The target is pyridoxamine 5'-phosphate oxidase from Actinomycetes, and the binder is a nanobody. The site spans helices, strands and loops, mixing nonpolar side chains with charged ones and exposed backbone.

Target sequence: MTIDTAGLEVLGRPECLRLLAAAPIGRIVFSDRALPAVQPVNFALYGTDIVVRTAPESRLARATRDAVVAFEVDDFDVAARTGWSVMVVGIARAVTDPDEIAELAVLPLDPWAPGPKPHLIRIETDIVTGRRIPA

Starting nanobody: QVQLVESGGGMVQPGGSLRLSCAASGFTLSEYMSSWVRRAPGKGPEWVSTIRGRRGIIDYADSVKGRFTISRDNAKNTLYLQMNSLKPEDTALYYCAKYTSYEDGKPVYWGQGTQVTVSS

Here is the predicted structure of the unmutated complex.
């Protein structure tokens, strides 16, 4: 068990991935025309990769074609002063292979509104860091 | 060994109800994302409902919203699907699924499924 200088538990990769696997919402951080953008998204972990659905011609879809992104997930209880956060840095790519699209169809990534066929983004968990507030 | 055993399927008339169960062993349900997924004859898998993590955050496919209720009993390590107002299009083999986090390399563990048939 490792504690950082701020008194937070340092989470290893396996624990970070376990927390990601159970969380429904995260925030993708990407470059949009040279400016940082942050977008909350529904996501799911599939194997060791983050999977996100978006509109096919969205800013997010354009920004995630073999590009480095960040992804952040947290779950805090403000009253109890407990919780954790996980940050990922990795390469995001479009999912275009029909067999891969079919494989990912089992993920809980329903769109919020009717529209064009959903675009899938897959993000590698290359760099994973996490912290937990001790109880 | 991760194991998932579905039960509770059967034949029911339209408008009827069934409750499916999935007994899990080899892992703690409340620490993972678990889903019900169904496969109708001649069709690919269709996601139905998910419950995630210790907070039990729930999502449903639009086709079942308001009719199906996912739940779990953490003491029994069992996942449930209450299916009400069943329609012929709900006829399918229903699977319980556990999504892996990292530790064993498999993206999804499946049970063998339980058949639900909605017909007169």
């Amino acid at each position: 068990m490792t504690i950082d200088t701020a008194g937070l538990e340092v989470l290893g990769r396996p624990e970070c991935l376990r927390l990601l696997a159970a969380a429904p919402i995260g925030r993708i951080v990407f470059s949009d025309r040279a400016l940082p953008a942050v977008q909350p998204v529904n996501f799911a972990l599939y194997g060791t990769d983050i999977v996100v659905r978006t509109a096919p011609e969205s800013r997010l879809a354009r920004a995630t074609r073999d590009a480095v992104v960040a992804f952040e997930v947290d779950d805090f209880d403000v009253a109890a002063r407990t919780g954790w956060s996980v940050m990922v840095v990795g390469i995001a790519r479009a999912v275009t292979d029909p067999d891969e699209i079919a494989e990912l169809a089992v993920l809980p990534l329903d769109p919020w509104a009717p529209g064009p066929k959903p675009h899938l983004i897959r993000i590698e968990t290359d760099i994973v860091t996490g912290r937990r507030i001790p109880a | 060994q991760v194991q998932l055993v579905e039960s509770g399927g059967g034949m029911v008339q339209p408008g009827g109800s069934l409750r499916l169960s999935c007994a899990a062993s080899g892992f703690t349900l409340s620490e993972y994302m678990s889903s019900w997924v169904r496969r109708a004859p001649g069709k690919g898998p269709e996601w139905v409902s998910t419950i995630r993590g210790r907070r039990g955050i729930i999502d449903y496919a639009d086709s079942v919203k308001g009719r199906f209720t996912i739940s779990r009993d953490n003491a029994k390590n069992t996942l449930y699907l209450q299916m009400n107002s069943l329609k012929p299009e709900d006829t399918a083999l229903y699977y319980c699924a556990k999504y892996t986090s990292y530790e064993d390399g498999k993206p999804v563990y499946w049970g063998q499924g339980t058949q639900v048939t909605v017909s007169s």

All structures and outcomes here are computed predictions, not laboratory measurements. Residues are numbered sequentially along each chain, not by an antibody scheme. Each candidate is built from and compared with the baseline, the best design so far.

Q: What does T100N do in CDR3, where binder Thr100 only grazes target Gly47?

A: It is predicted to stabilize the complex greatly and enters the baseline. Asn100 makes the same marginal contact, so the contacts do not explain the gain.

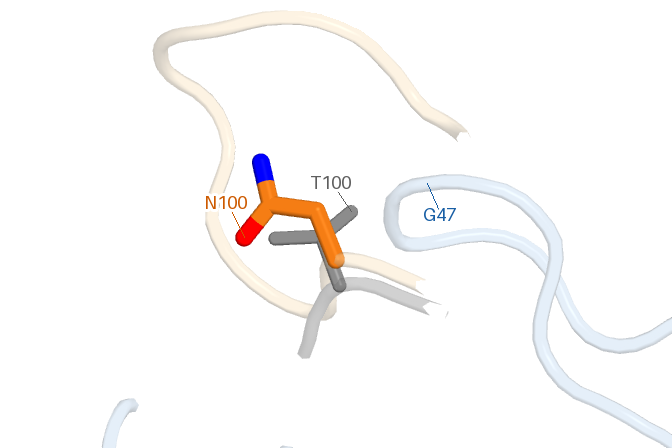
T100N beside target Gly47, with the old side chain gray, the new one orange and the target blue. Each close-up shows one of several predicted models, with close polar atoms joined by dashes; the description keeps to bonds found in a majority of the models.

Q: Binder Val108 in CDR3 rests against target Tyr46. How does V108I fare?

A: Strong destabilization is predicted, and Val108 stays. Isoleucine still meets Tyr46, but there may be little room for its extra carbon.

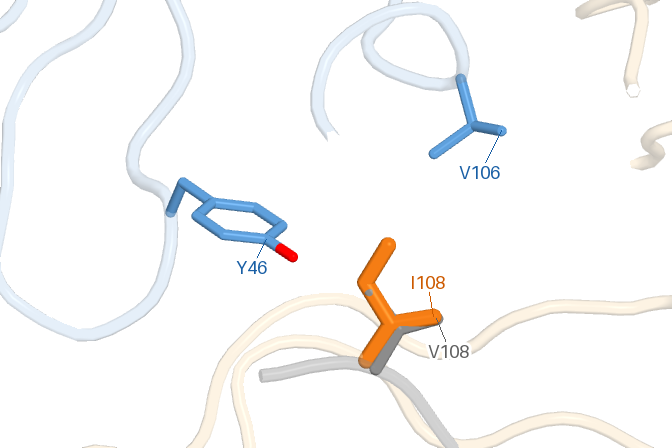
V108I with target Tyr46 and Val106.

Q: Binder Ser34 in CDR1 has no steady target contact, while Ser101 in CDR3 skims target Leu17, Arg18, Ala21, Leu45, Gly47 and Thr48. What follows from S34M/S101D?

A: The pair is predicted to stabilize the complex, and both mutations carry forward. Asp101 lies against target Arg18 and Ala21 and forms a salt bridge with the arginine. Met34 makes no lasting contact, and binder Arg52 loses its hydrogen bond to the backbone of target Phe43. Charge pairing is a plausible cause of the gain, but neither mutation is tested alone.

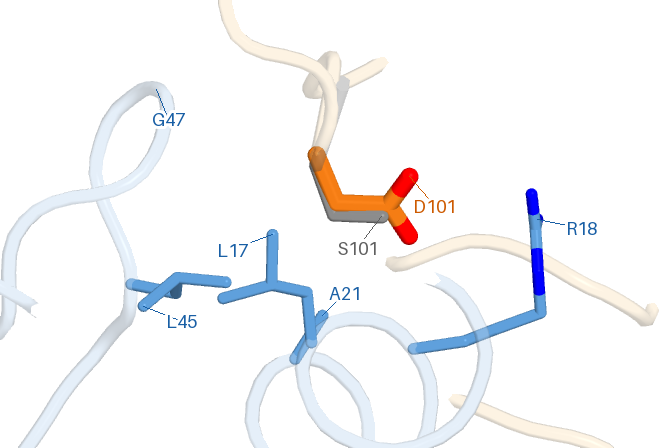
S101D among target Leu17, Arg18, Ala21, Leu45 and Gly47.

Q: What if V108W puts an aromatic side chain where the binder's valine meets target Tyr46?

A: This candidate is predicted to destabilize the complex severely and is dropped. It cannot be placed on the target with confidence. As with isoleucine, excess bulk is a likely reason.

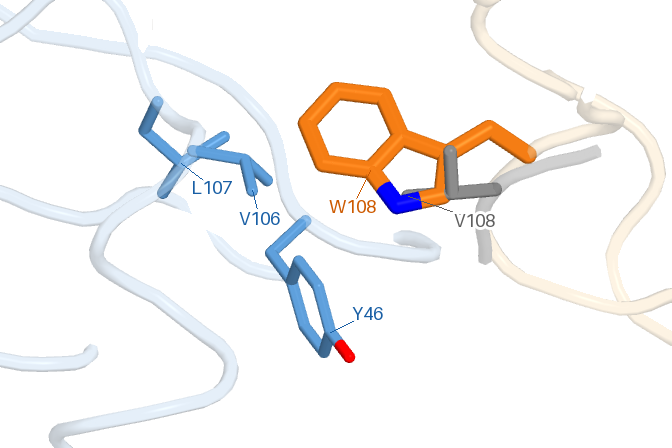
V108W with target Tyr46, Val106 and Leu107.

Q: Binder Met33 in CDR1 leans on target Pro108. What is the effect of M33D?

A: The prediction is a large destabilization, so methionine remains. No reliable binding geometry emerges. A short, charged aspartate is probably a poor substitute for a flexible nonpolar chain against the proline ring.

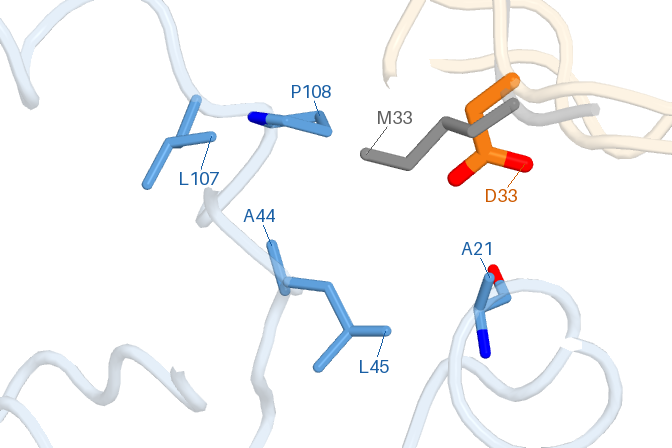
M33D with target Ala21, Ala44, Leu45, Leu107 and Pro108.

Q: With Met34 and Asp101 now in the binder, Val108 still contacts target Tyr46. How does V108I do in this setting?

A: It is again predicted to destabilize the complex strongly and is not kept. Ile108 retains the Tyr46 contact, but binder Asp101 stops packing against target Arg18, suggesting that added bulk shifts other parts of CDR3.

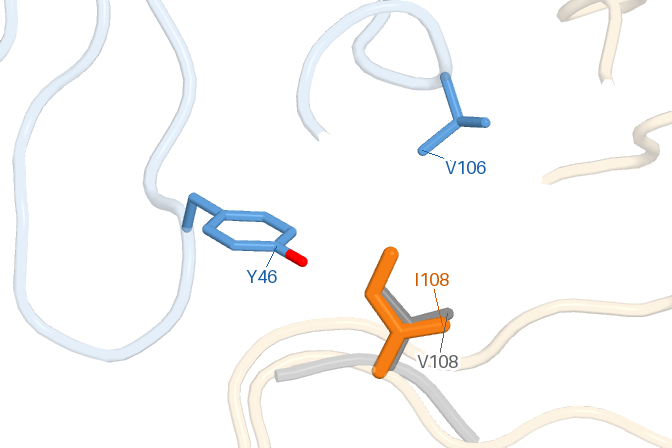
V108I next to target Tyr46 and Val106.

Q: Binder Glu103 in CDR3 forms a salt bridge with target Arg13. What does E103A change?

A: The mutation is predicted to destabilize the complex, and the baseline stands. Ala103 merely brushes target Thr48. The lost charge pair is the likely cost.

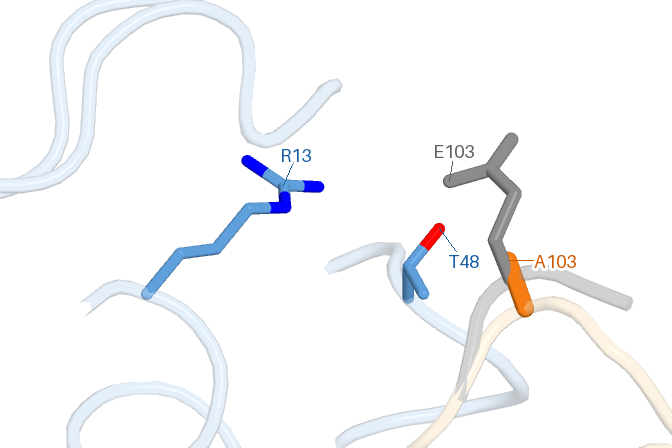
E103A with target Arg13 and Thr48.

Q: Binder Arg52 in CDR2 lies along target Ala22, Ala23 and Pro24 and hydrogen-bonds to the Ala23 backbone. What happens with R52E?

A: A much less stable complex is predicted, so Arg52 stays. The candidate's placement is uncertain. Glutamate is shorter and cannot donate hydrogen bonds to backbone carbonyls, which probably makes it unsuited to this spot.

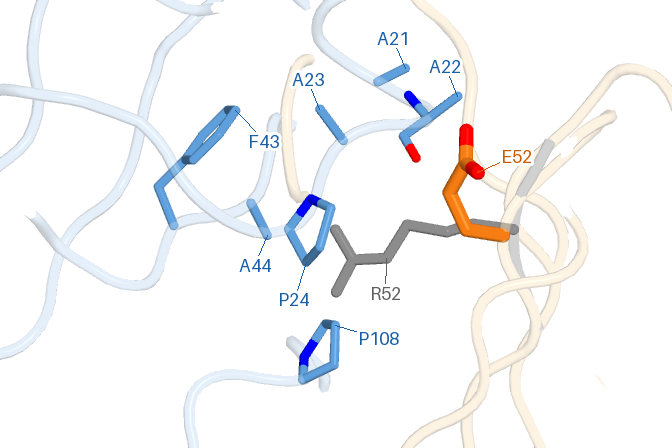
R52E laid onto the earlier design's pose, with target residues including Ala22, Ala23, Pro24 and Phe43.

Q: Binder Tyr99 in CDR3 hydrogen-bonds to the backbone of target Val106 and sits against Leu107. How does Y99P compare?

A: It is predicted to destabilize the complex greatly and is set aside. Pro99 only just reaches target Ala21. Binder Asp101 loses its packing with target Arg18 and Ala21, although binder Arg52 regains its bond to target Phe43. Proline lacks tyrosine's aromatic ring and hydroxyl, and may also distort the loop.

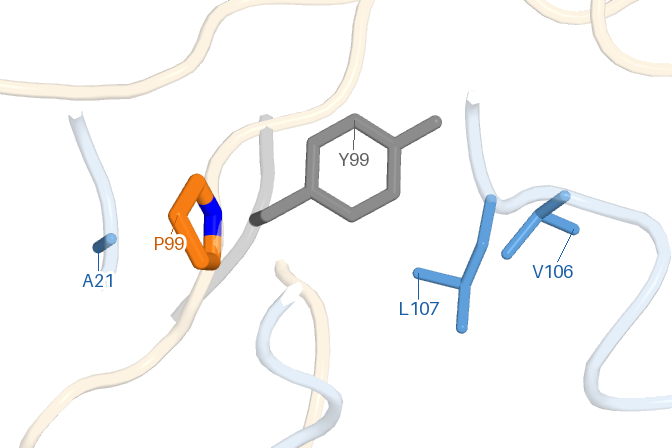
Y99P with target Ala21, Val106 and Leu107.

Q: What about Y99L, replacing that same partner of target Val106 and Leu107?

A: Strong destabilization is predicted here too, and Tyr99 remains. Leu99 touches both residues only lightly. Binder Asn100 gains packing and a backbone hydrogen bond with target Leu45, but binder Pro45, Arg52 and Asp101 lose packing with target Val106, Ala23 and Arg18, respectively. Hydrophobicity alone apparently cannot replace tyrosine's reach and hydrogen bond.

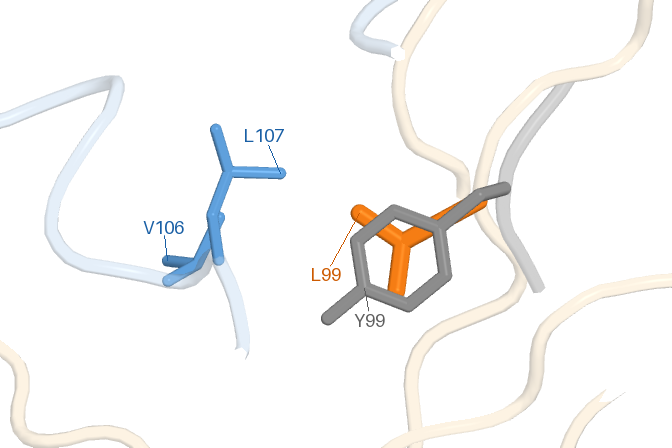
Y99L with target Val106 and Leu107.

Q: Binder Ile57 in CDR2 sits against target Pro24. What does I57Y bring?

A: It is predicted to stabilize the complex and joins the baseline. Tyr57 keeps the Pro24 contact, and binder Arg52 recovers its hydrogen bond to the backbone of target Phe43. Aromatic rings often pair well with proline, and this one may help seat CDR2.

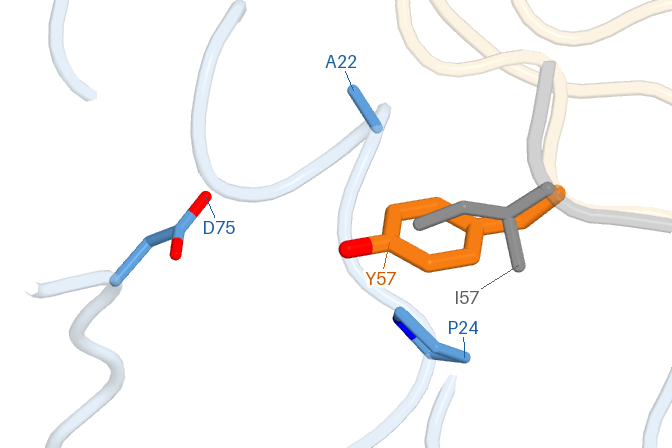
I57Y with target Ala22, Pro24 and Asp75.

Q: Binder Tyr32 in CDR1 both packs against and hydrogen-bonds to target Arg18. How does Y32T fare?

A: This candidate is predicted to destabilize the complex and is dropped. Thr32 has no steady target contact. The salt bridge from binder Asp101 to Arg18 also disappears, as does the contact of binder Trp47 with target Leu107. The tyrosine may hold Arg18 in position for pairing.

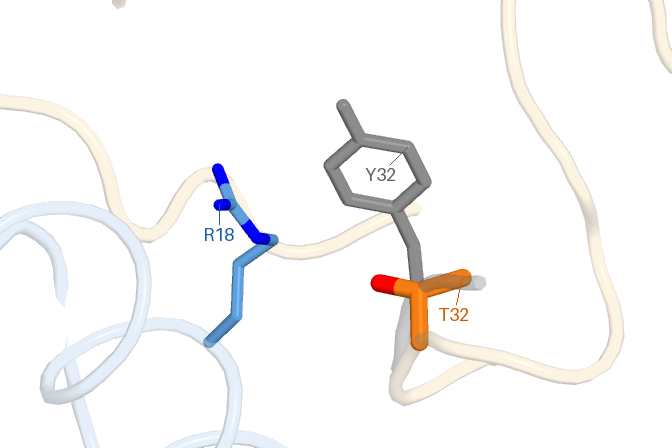
Y32T with target Arg18.

Q: Binder Tyr57 contacts target Pro24, and binder Glu103 pairs with target Arg13. What comes of Y57D/E103W?

A: Together they are predicted to destabilize the complex sharply, and neither is kept. No trustworthy arrangement of the two proteins results. Losing both an aromatic contact and a salt bridge could account for this, but their shares cannot be separated.

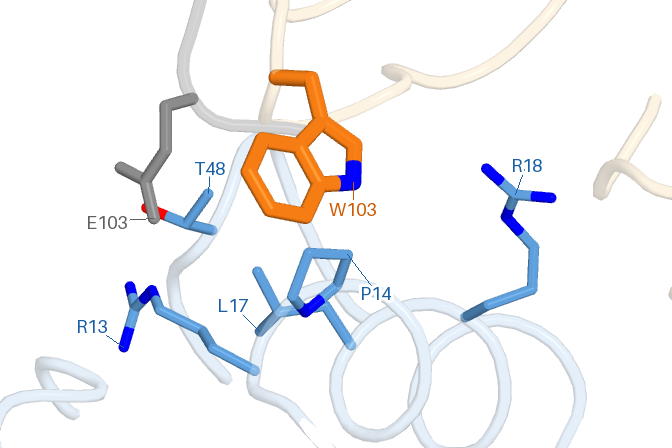
E103W laid onto the earlier design's pose, with target Arg13, Pro14, Leu17, Arg18 and Thr48.

Q: What does Y99K do where the binder's tyrosine meets target Leu107 and the Val106 backbone?

A: The predicted destabilization is large, leaving the baseline unchanged. The binding geometry is unresolved. Lysine has length but no ring, and its charge is probably unwelcome beside these nonpolar residues.

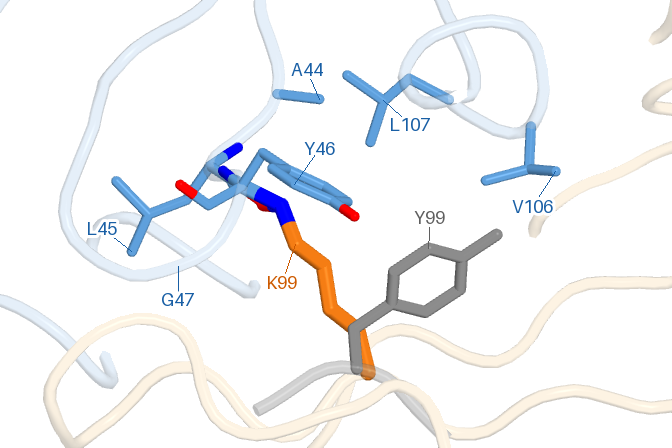
Y99K with target residues including Tyr46, Val106 and Leu107.

Q: M33T puts a small polar residue in place of the binder methionine that contacts target Pro108. What is the result?

A: It is predicted to destabilize the complex greatly, so Met33 stays. Thr33 hydrogen-bonds to the backbone of target Ala21, while binder Arg52 and Tyr99 pick up contacts with Pro108. However, target Arg18 loses its contacts with binder Tyr32 and its salt bridge with binder Asp101. The interface seems to rearrange at a cost the new bonds do not repay.

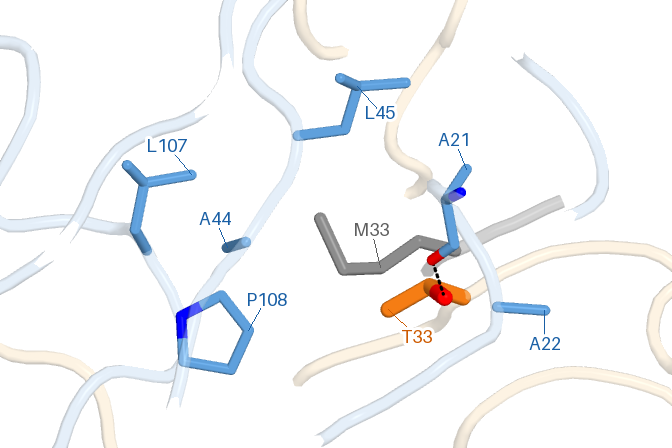
M33T with target residues including Ala21, Leu107 and Pro108.

Q: Binder Asn100 lightly touches target Gly47. What happens when N100T restores the starting residue?

A: Predicted stability is about unchanged, and the baseline keeps Asn100. Thr100 also grazes Gly47. Binder Asp101 gains packing with target Leu17, while binder Trp47 loses it with target Leu107. Asparagine's earlier advantage may therefore depend on the surrounding sequence.

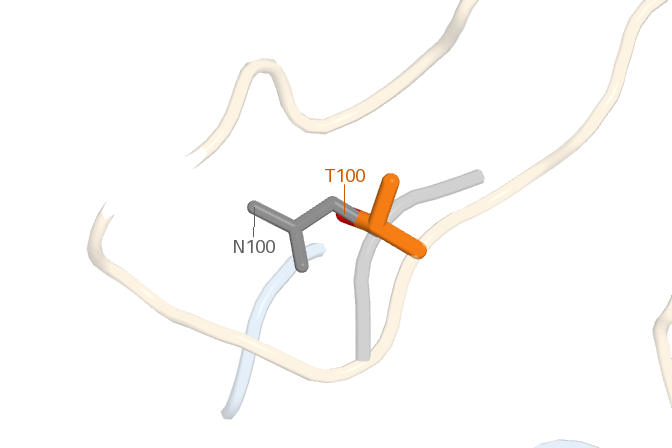
N100T, with no target residue near enough to be drawn.

Q: Binder Arg52 now covers target Ala22, Ala23 and Pro24 and bonds to the backbones of Ala23 and Phe43. How does R52W compare?

A: The mutation is predicted to destabilize the complex severely and is not adopted. Its contacts cannot be assigned reliably. Like glutamate, tryptophan probably cannot reproduce arginine's flexible reach and multiple hydrogen-bond donors.

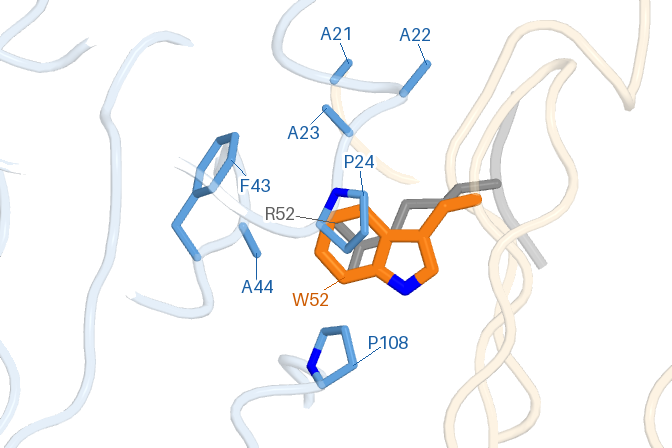
R52W with target residues including Ala22, Ala23, Pro24 and Phe43.

Q: Binder Met33 rests on target Pro108, and binder Pro107 in CDR3 on target Tyr46. What does M33N/P107K do?

A: A large destabilization is predicted, and the baseline holds. Asn33 hydrogen-bonds to the backbone of target Ala21. Lys107 lies against target Tyr46 and Gly47 but near the like charge of target Arg122, and binder Asp59 similarly approaches target Asp110. Binder Tyr99 and Tyr102 gain packing, while target Arg18 loses its contacts with binder Tyr32 and its packing with binder Asp101. Charge repulsion and a rearrangement like that of M33T may both contribute, though neither mutation is isolated.

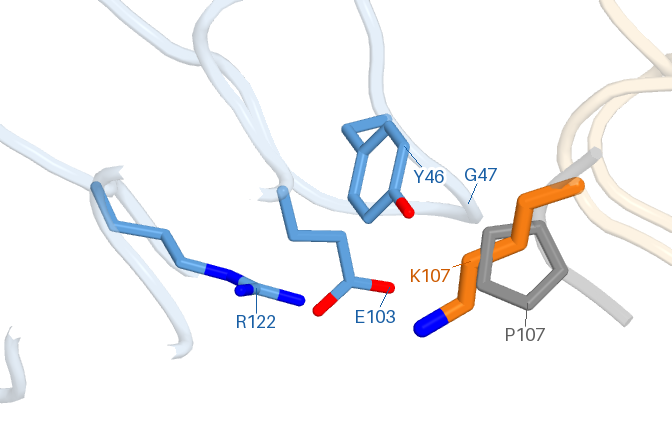
P107K with target Tyr46, Gly47, Glu103 and Arg122.

The best design overall carries S34M/I57Y/T100N/S101D. It is predicted to form a far more stable complex than the start, with a confidently modelled interface.

Final nanobody: QVQLVESGGGMVQPGGSLRLSCAASGFTLSEYMMSWVRRAPGKGPEWVSTIRGRRGYIDYADSVKGRFTISRDNAKNTLYLQMNSLKPEDTALYYCAKYNDYEDGKPVYWGQGTQVTVSS

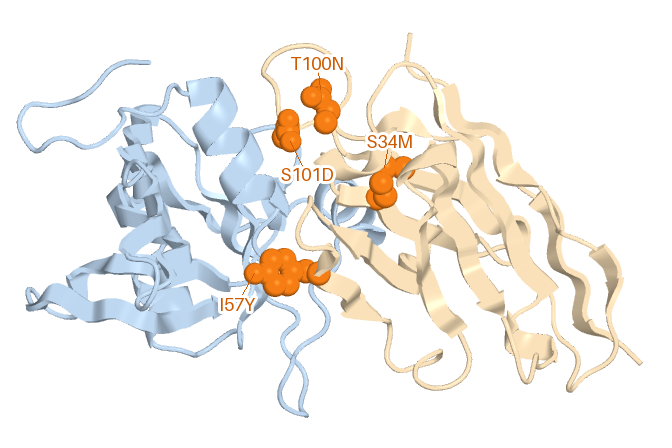
The whole final complex, with the target pale blue, the binder pale orange and the side chains that differ from the start as orange spheres.

The predictions favor a binder that covers target Val106, Leu107 and Pro108 with nonpolar and aromatic side chains. On the binder, that means methionine at 33 and tyrosine at 99, which also bonds to the target backbone. Framework residues Val37, Pro45, Trp47 and Trp110 share this patch, though no candidate varies them. In CDR2, arginine is favored at 52 for its backbone hydrogen bonds, and tyrosine at 57 against target Pro24. A compact valine at binder position 108 suits target Tyr46.

The target's helical arginines favor acidic partners: binder Glu103 for Arg13, and binder Asp101, supported by Tyr32, for Arg18. The evidence for Asp101 is shared with Met34, and binder position 100 accepts asparagine or threonine in the final setting. The predictions argue against larger side chains at binder position 108, short polar ones at 33, replacing Arg52 or Tyr99, and removing the partners of the target's arginines. Bringing more like charges together may also carry a cost.